# Designing a minibinder against a Nocardia WXG100 protein

The chemical problem at this site is how to cover a long, mostly helical surface on which leucines and aromatic rings lie among serines, threonines and histidines. A binder has to bury the nonpolar parts without leaving polar groups short of partners. The target is a WXG100 family type VII secretion target from Nocardia, possibly one domain of it, and the binder has 87 residues. All structures and outcomes here are computed, and none has been tested experimentally.

Target sequence: MGGGADSFAVDIAALRIAAATLRDSAESLRLQARRIDEHMFGIGNDEAGRNYAEHGMSVHRGLEHLAGWLRDWATATATTASGLDTAVTEYERTDRERAEQTPR

Starting design: MKNKEYYEEVIELLEEVFEFLKKLIDELEELAKRRGDDGDSSTQPFVRRLYRRYRRAFREGLEPILEEIKEDLEEMEKEEEEEEEED

The binder starts with two helices against the target. Its first helix runs past target Phe41, Arg35 and Leu29, and its second passes target Leu84, Trp73, Trp69 and His55. Each variant is made from, and compared with, the best design so far, called the working design. Substitutions always refer to the binder.

## 1. F20H and R53K

This pair makes a poorer predicted binder. In the first helix, Phe20 lies against target Ser28, Leu29 and Gln32, whereas the smaller, more polar histidine only grazes Ser28 and Gln32. Binder position 53 goes from brushing target Ala76 to having no stable partner, and binder Val47 leaves target Leu84. Lost cover over Leu29 is a plausible cause, though the substitutions are not separated.

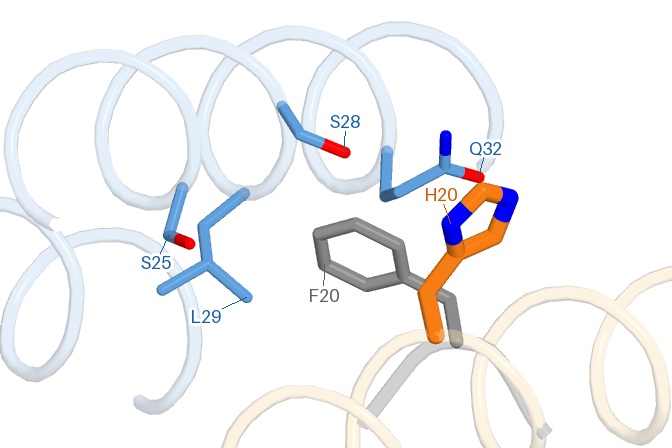
F20H near target Ser28, Leu29 and Gln32, with the old side chain gray, the new one orange and target residues blue. Only one of the repeated predictions is pictured each time, with dashes for its possible hydrogen bonds; some don't hold up in repeat predictions, and the text doesn't count them.

## 2. L50H and I69K

The modelled interaction gets much weaker with L50H and I69K. In the working design's second helix, Leu50 rests on target Thr77 and Thr80, and Ile69 on target Val59. The variant has no reliable pose, so its contacts are unknown. Both substitutions put polar groups into nonpolar packing, and either could be costly.

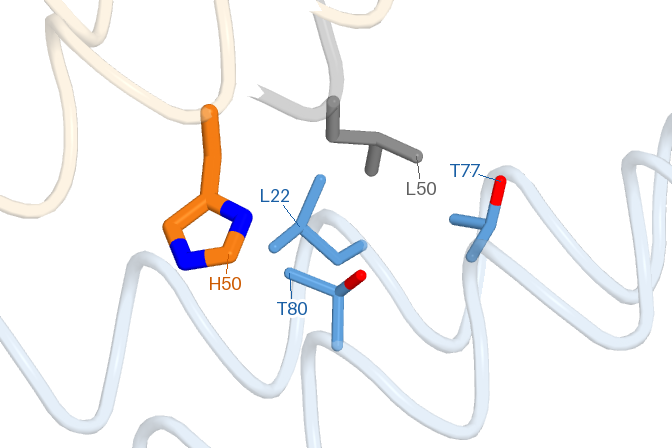
L50H with target Leu22, Thr77 and Thr80.

## 3. M76Q

On its own, M76Q is computed to be unfavorable. Met76, late in the second helix, lies against target His55, and the glutamine variant cannot be placed with confidence. Glutamine has a similar reach, but its amide probably suits that ring less well than a nonpolar thioether does.

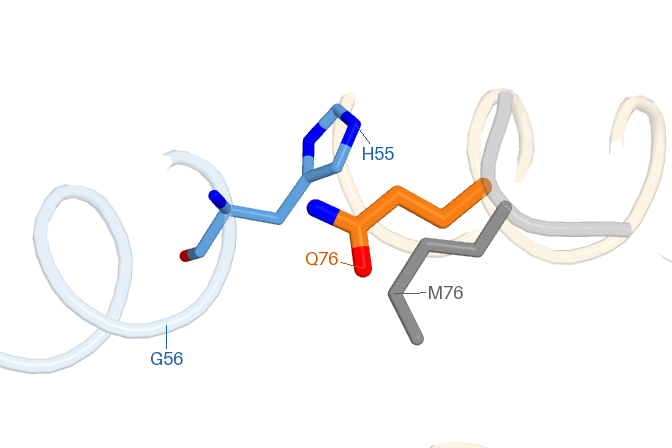
M76Q near target His55 and Gly56, with the variant laid onto the earlier design's pose.

## 4. F18W, Q44E and F46I

Together these give a poorer predicted binder. Beforehand, binder Phe18 meets target Leu66, Gln44 meets target Leu15, and Phe46 covers target Gly83 and Leu84. The new binding arrangement is uncertain. A larger ring, a charge beside a leucine and the loss of a flat aromatic face are all possible liabilities.

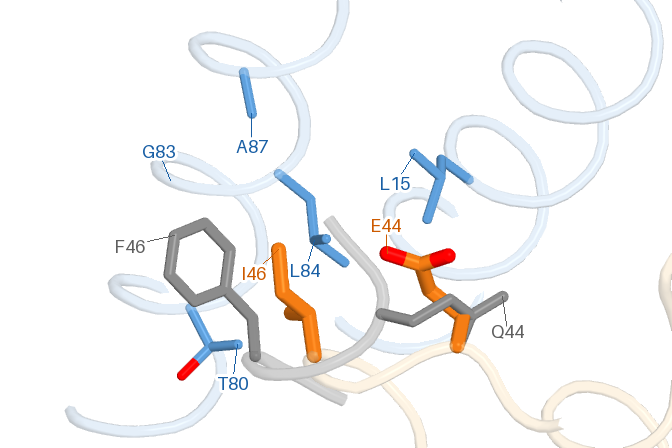
F46I and Q44E with target Leu15, Gly83 and Leu84.

## 5. V10W, E16L and Y54F

This combination is computed to be strongly unfavorable. Binder Val10 sits among target Phe41, Val59 and Leu63, Glu16 forms a salt bridge with target Arg35, and Tyr54 hydrogen-bonds to target Thr77 and the Trp73 backbone. No dependable pose emerges for the variant. Tryptophan may crowd the valine's space, while the other substitutions remove a carboxylate and a hydroxyl that had partners.

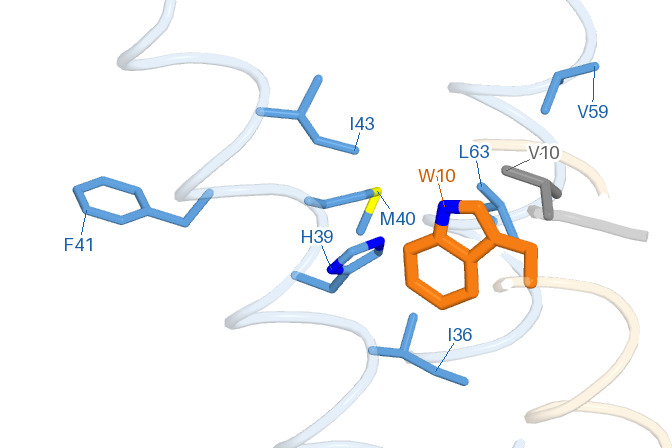
V10W with target His39, Phe41, Val59 and Leu63.

## 6. F20Y, L50R and E79A

With these substitutions the modelled interaction gets weaker, and the pose is again unresolved. Binder Phe20 gains a hydroxyl where it covered target Leu29, and Leu50 becomes charged where it packed against target Thr77 and Thr80. Binder Glu79 only skimmed target His55, so suspicion falls more on the other two.

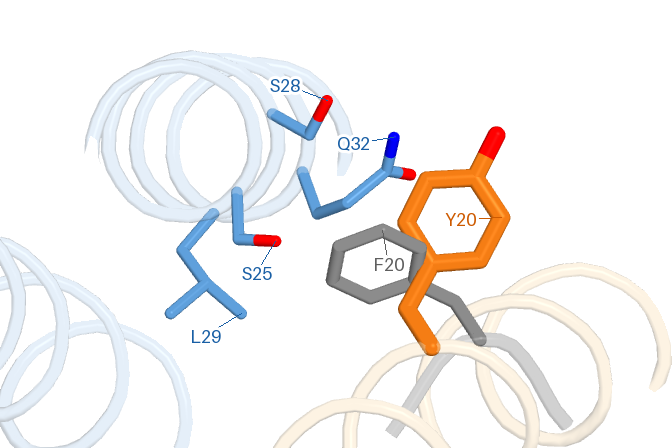
F20Y with target Ser28, Leu29 and Gln32.

## 7. N3H, V10F and G39F

The result is a much poorer predicted binder, with no trustworthy placement. Binder Asn3 hardly reached target Asn51, and Gly39, in the loop, had no lasting contact. As in variant 5, a large ring replaces Val10 beside target Phe41, Val59 and Leu63. Crowding would fit both results, although losing the loop's flexible glycine could also matter.

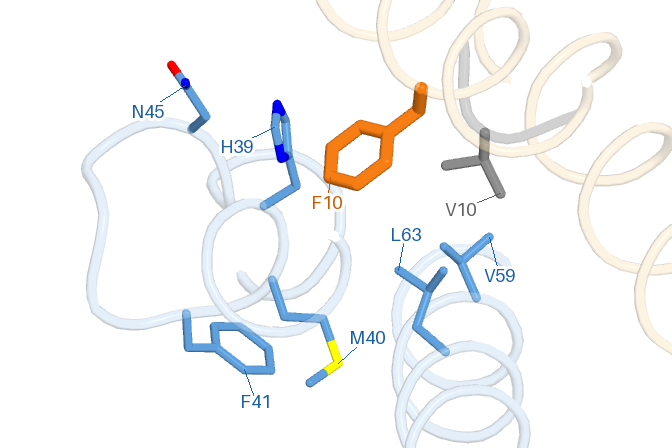
V10F with target Phe41, Val59 and Leu63.

## 8. D40N, I65N and E79D

This set is computed to be favorable and becomes the working design. Binder Ile65 simply rested on target Gly62, while Asn65 hydrogen-bonds to that residue's backbone and packs against target Trp69. Glycine leaves the backbone accessible, which may suit a short amide. Binder Asn40 now brushes target Phe8, and Asp79 loses the faint contact with target His55.

Elsewhere, binder Tyr6 gains a bond to the target His39 backbone and Thr43 reaches target Leu84, while binder Tyr7 and Leu14 give up contacts. With so much rearranged, Asn65 cannot take sole credit.

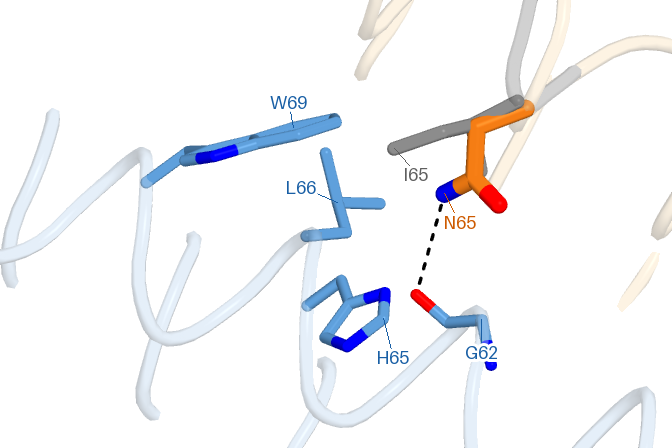
I65N with target Gly62, His65 and Trp69.

## 9. L24E and L62I

The modelled interaction gets stronger, and both substitutions are carried forward. In the first helix, position 24 trades packing on target Leu29 for a hydrogen bond to target Ser25, whose hydroxyl is a natural partner for a carboxylate. In the second, Ile62 keeps the leucine's contacts with target Trp69 and Trp73 but not target Leu66. Binder Ile25 replaces Ala57 against Trp73, and Glu75 reaches target His55. The gain may come from the new bond, the repacking or both.

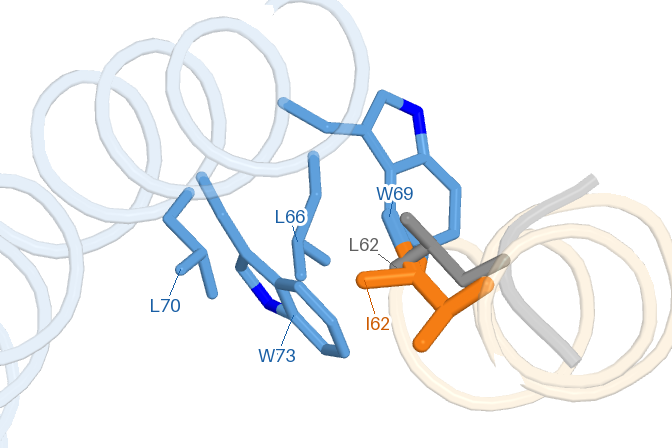
L62I with target Leu66, Trp69 and Trp73.

## 10. M76Q

In the new background, M76Q gives a poorer predicted binder. Met76 now spans target Tyr52, His55 and Gly56, and glutamine retains only His55. Nearby, binder Asp72 loses its hydrogen bond to target His55 and its contact with target Val59. Because the substitution stands alone, it suggests that methionine supports the neighboring interactions as well as its own.

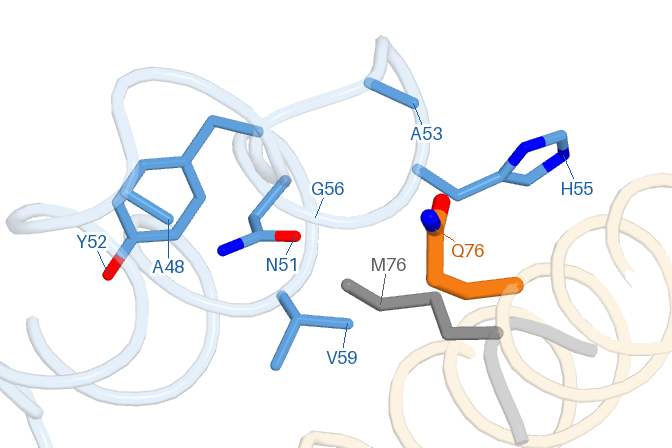
M76Q with target Tyr52, His55 and Gly56.

## 11. E9R and M76Q

Pairing E9R with M76Q makes the modelled interaction much weaker. Binder Gln76 reaches target Tyr52 and His55 but misses Gly56, and the bond from binder Asp72 to His55 is again absent. Binder Glu9 only grazed target His39, and arginine finds no steady partner. The larger drop than in variant 10 suggests that the charge reversal adds a cost, which the contacts do not explain.

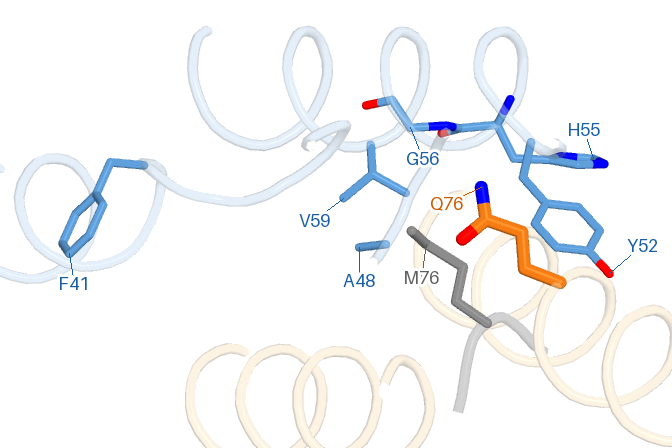
M76Q with target Phe41, Tyr52, His55 and Gly56.

## 12. I62D and M76L

These substitutions are computed to be highly unfavorable. The binder shifts, and Asp62 makes backbone hydrogen bonds with target His65 and Trp69 in place of isoleucine's packing on target Trp69 and Trp73. Binder Leu76 keeps only target His55, and Asn65 loses its bond to target Gly62. New packing from binder Glu63 and Pro64 evidently does not compensate. Leucine's reduced coverage hints that position 76 needs methionine's length and flexibility as well as its hydrophobicity.

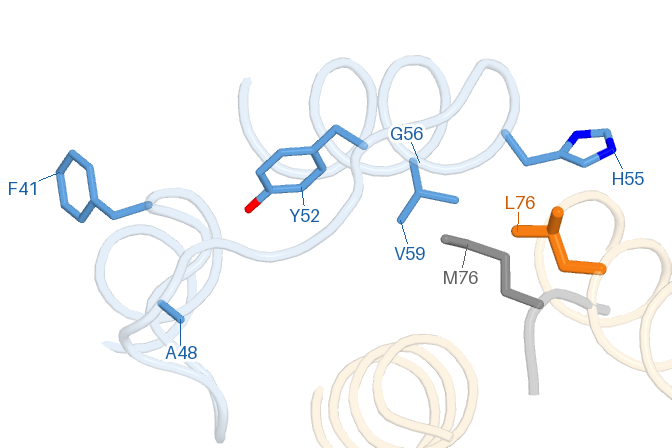
M76L with target Tyr52, His55 and Gly56.

## 13. E16K and D72L

A much poorer predicted binder results from E16K and D72L. Binder Lys16 has no stable contact, and replaces the salt-bridge partner of target Arg35 with a like charge. Binder Leu72 still touches target His55, Ser58 and Val59, but cannot make aspartate's hydrogen bonds to the first two. Both losses remove matched polar pairs, which packing alone seems unable to replace.

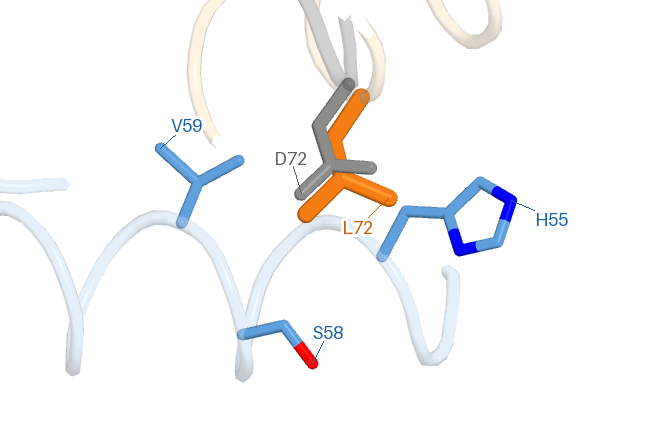
D72L with target His55, Ser58 and Val59.

## 14. Y54H, I62A and E80K

Here the modelled interaction weakens sharply. Binder His54 keeps tyrosine's packing on target Trp73 and a bond to target Thr77, but loses the bonds to Trp73. Ala62 scarcely reaches target Trp69 and Trp73, while binder Lys80 makes closer contact with target Tyr52 than glutamate did. Smaller side chains around the tryptophans are the likeliest cause.

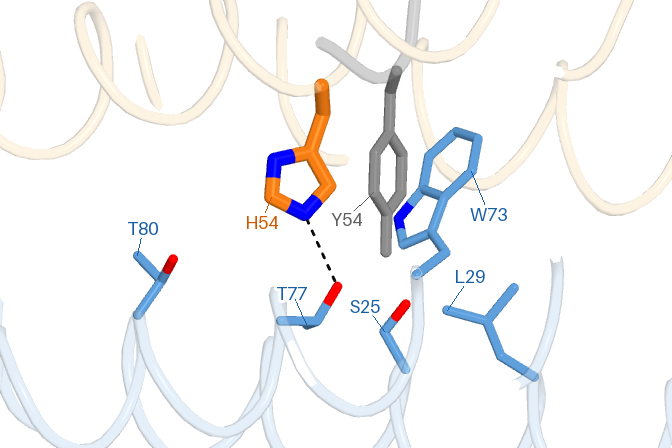
Y54H with target Trp73, Thr77 and Thr80.

## 15. I25Q, G36M and Y54L

The computed effect of this trio is unfavorable. Binder Gln25 only brushes target Trp73, where isoleucine packed. Leu54 stays against that ring but has no hydroxyl for bonding to it or to target Thr77. Loop position 36 remains without a partner, and other contacts shift, including binder Val10 leaving target His39. A looser hold on Trp73 may account for the decline.

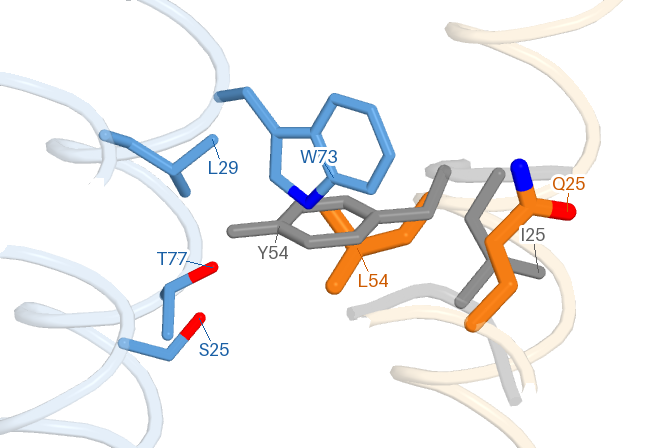
Y54L and I25Q with target Trp73 and Thr77.

## 16. I62A and E80F

This variant is a far poorer predicted binder. Binder Ala62 again falls short of target Trp69 and Trp73, and Phe80 loses even the slight contact with target Tyr52. The pose moves, separating binder Ile25 from Trp73 and breaking the bond from Tyr54 to its backbone. I62A is shared with variant 14, which implicates the missing bulk without isolating it.

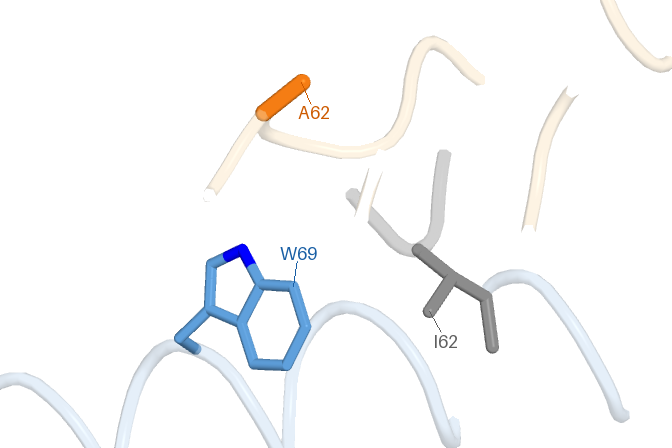
I62A near target Trp69, with the old binder laid onto the new pose.

## 17. E27K

E27K yields a better predicted binder and joins the working design. Glu27, in the first helix, had no consistent contact, while lysine lies along target Thr21 and hydrogen-bonds to target Ser25. Its long chain and terminal amine appear to suit this hydroxyl-bearing patch, and it may also relieve repulsion from binder Glu24. Binder Tyr54 gains target Ala76 and loses its bond to the Trp73 backbone, so that bond seems dispensable.

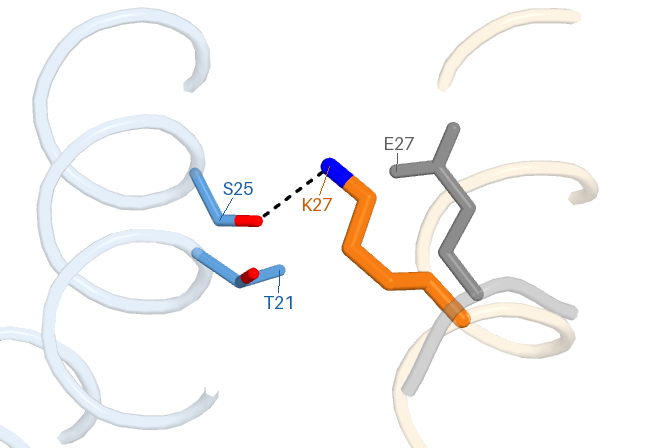
E27K with target Thr21 and Ser25.

## 18. D38A, L73M and D79A

The modelled interaction gets weaker with these substitutions, and they are not kept. Binder Ala38, in the loop, comes just within reach of target Asp11. Met73 touches target Val59 as leucine did, and binder position 79 still has no partner. These small contact changes do not explain the result.

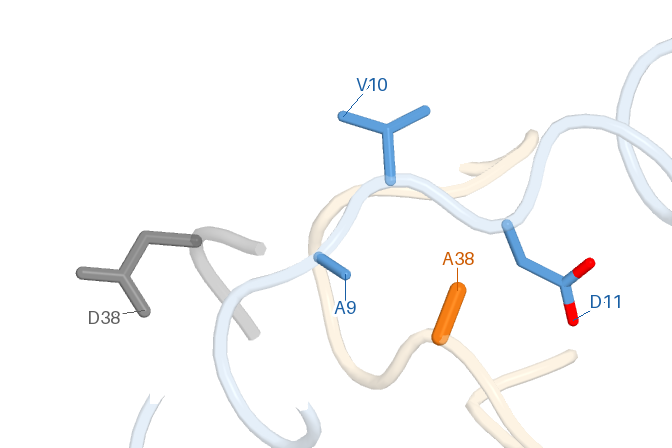
D38A near target Ala9, Val10 and Asp11, with the old binder laid onto the new pose.

## What the predictions favor

The best design overall is variant 17, carrying L24E, E27K, D40N, L62I, I65N and E79D. It is a far better predicted binder than the start, with a confidently modelled interface.

Final design: MKNKEYYEEVIELLEEVFEFLKKEIDKLEELAKRRGDDGNSSTQPFVRRLYRRYRRAFREGIEPNLEEIKEDLEEMEKDEEEEEEED

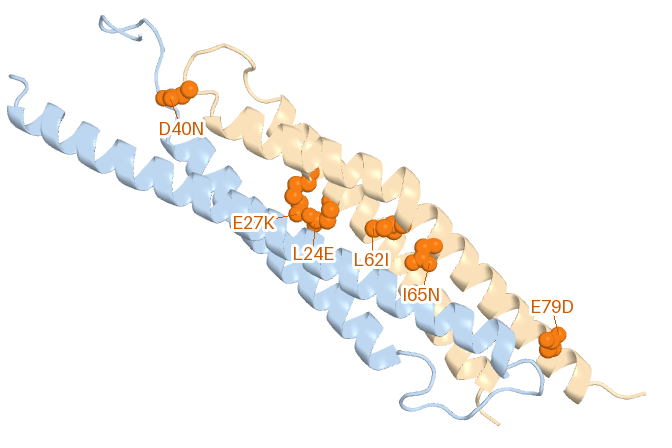
The final complex, with the target pale blue, the binder pale orange and side chains that differ from the start shown as orange spheres.

The predictions favor substantial nonpolar cover for target Trp69 and Trp73, supplied by binder Leu21, Ile25, Leu28, Tyr54 and Ile62. Toward one end, binder Met76 spreads over target Phe41, Tyr52, His55 and Gly56. Binder Phe20 over target Leu29, Leu50 against target Thr77, and Ile69 against target Val59 extend the packing.

The favored polar residues have specific partners: binder Glu16 with target Arg35, Asp72 with target His55 and Ser58, Asn65 with the target Gly62 backbone, and Glu24 and Lys27 with target Ser25. Only Met76 and Lys27 are supported by single substitutions, so the other preferences are less certain.

The predictions argue against glutamine at binder position 76 and, more tentatively, against shrinking 54 or 62, placing large rings at 10, or making 20, 50 or 69 more polar. They favor keeping the acidic side chains at 16 and 72, and adding polar groups where a target hydroxyl or exposed backbone can meet them.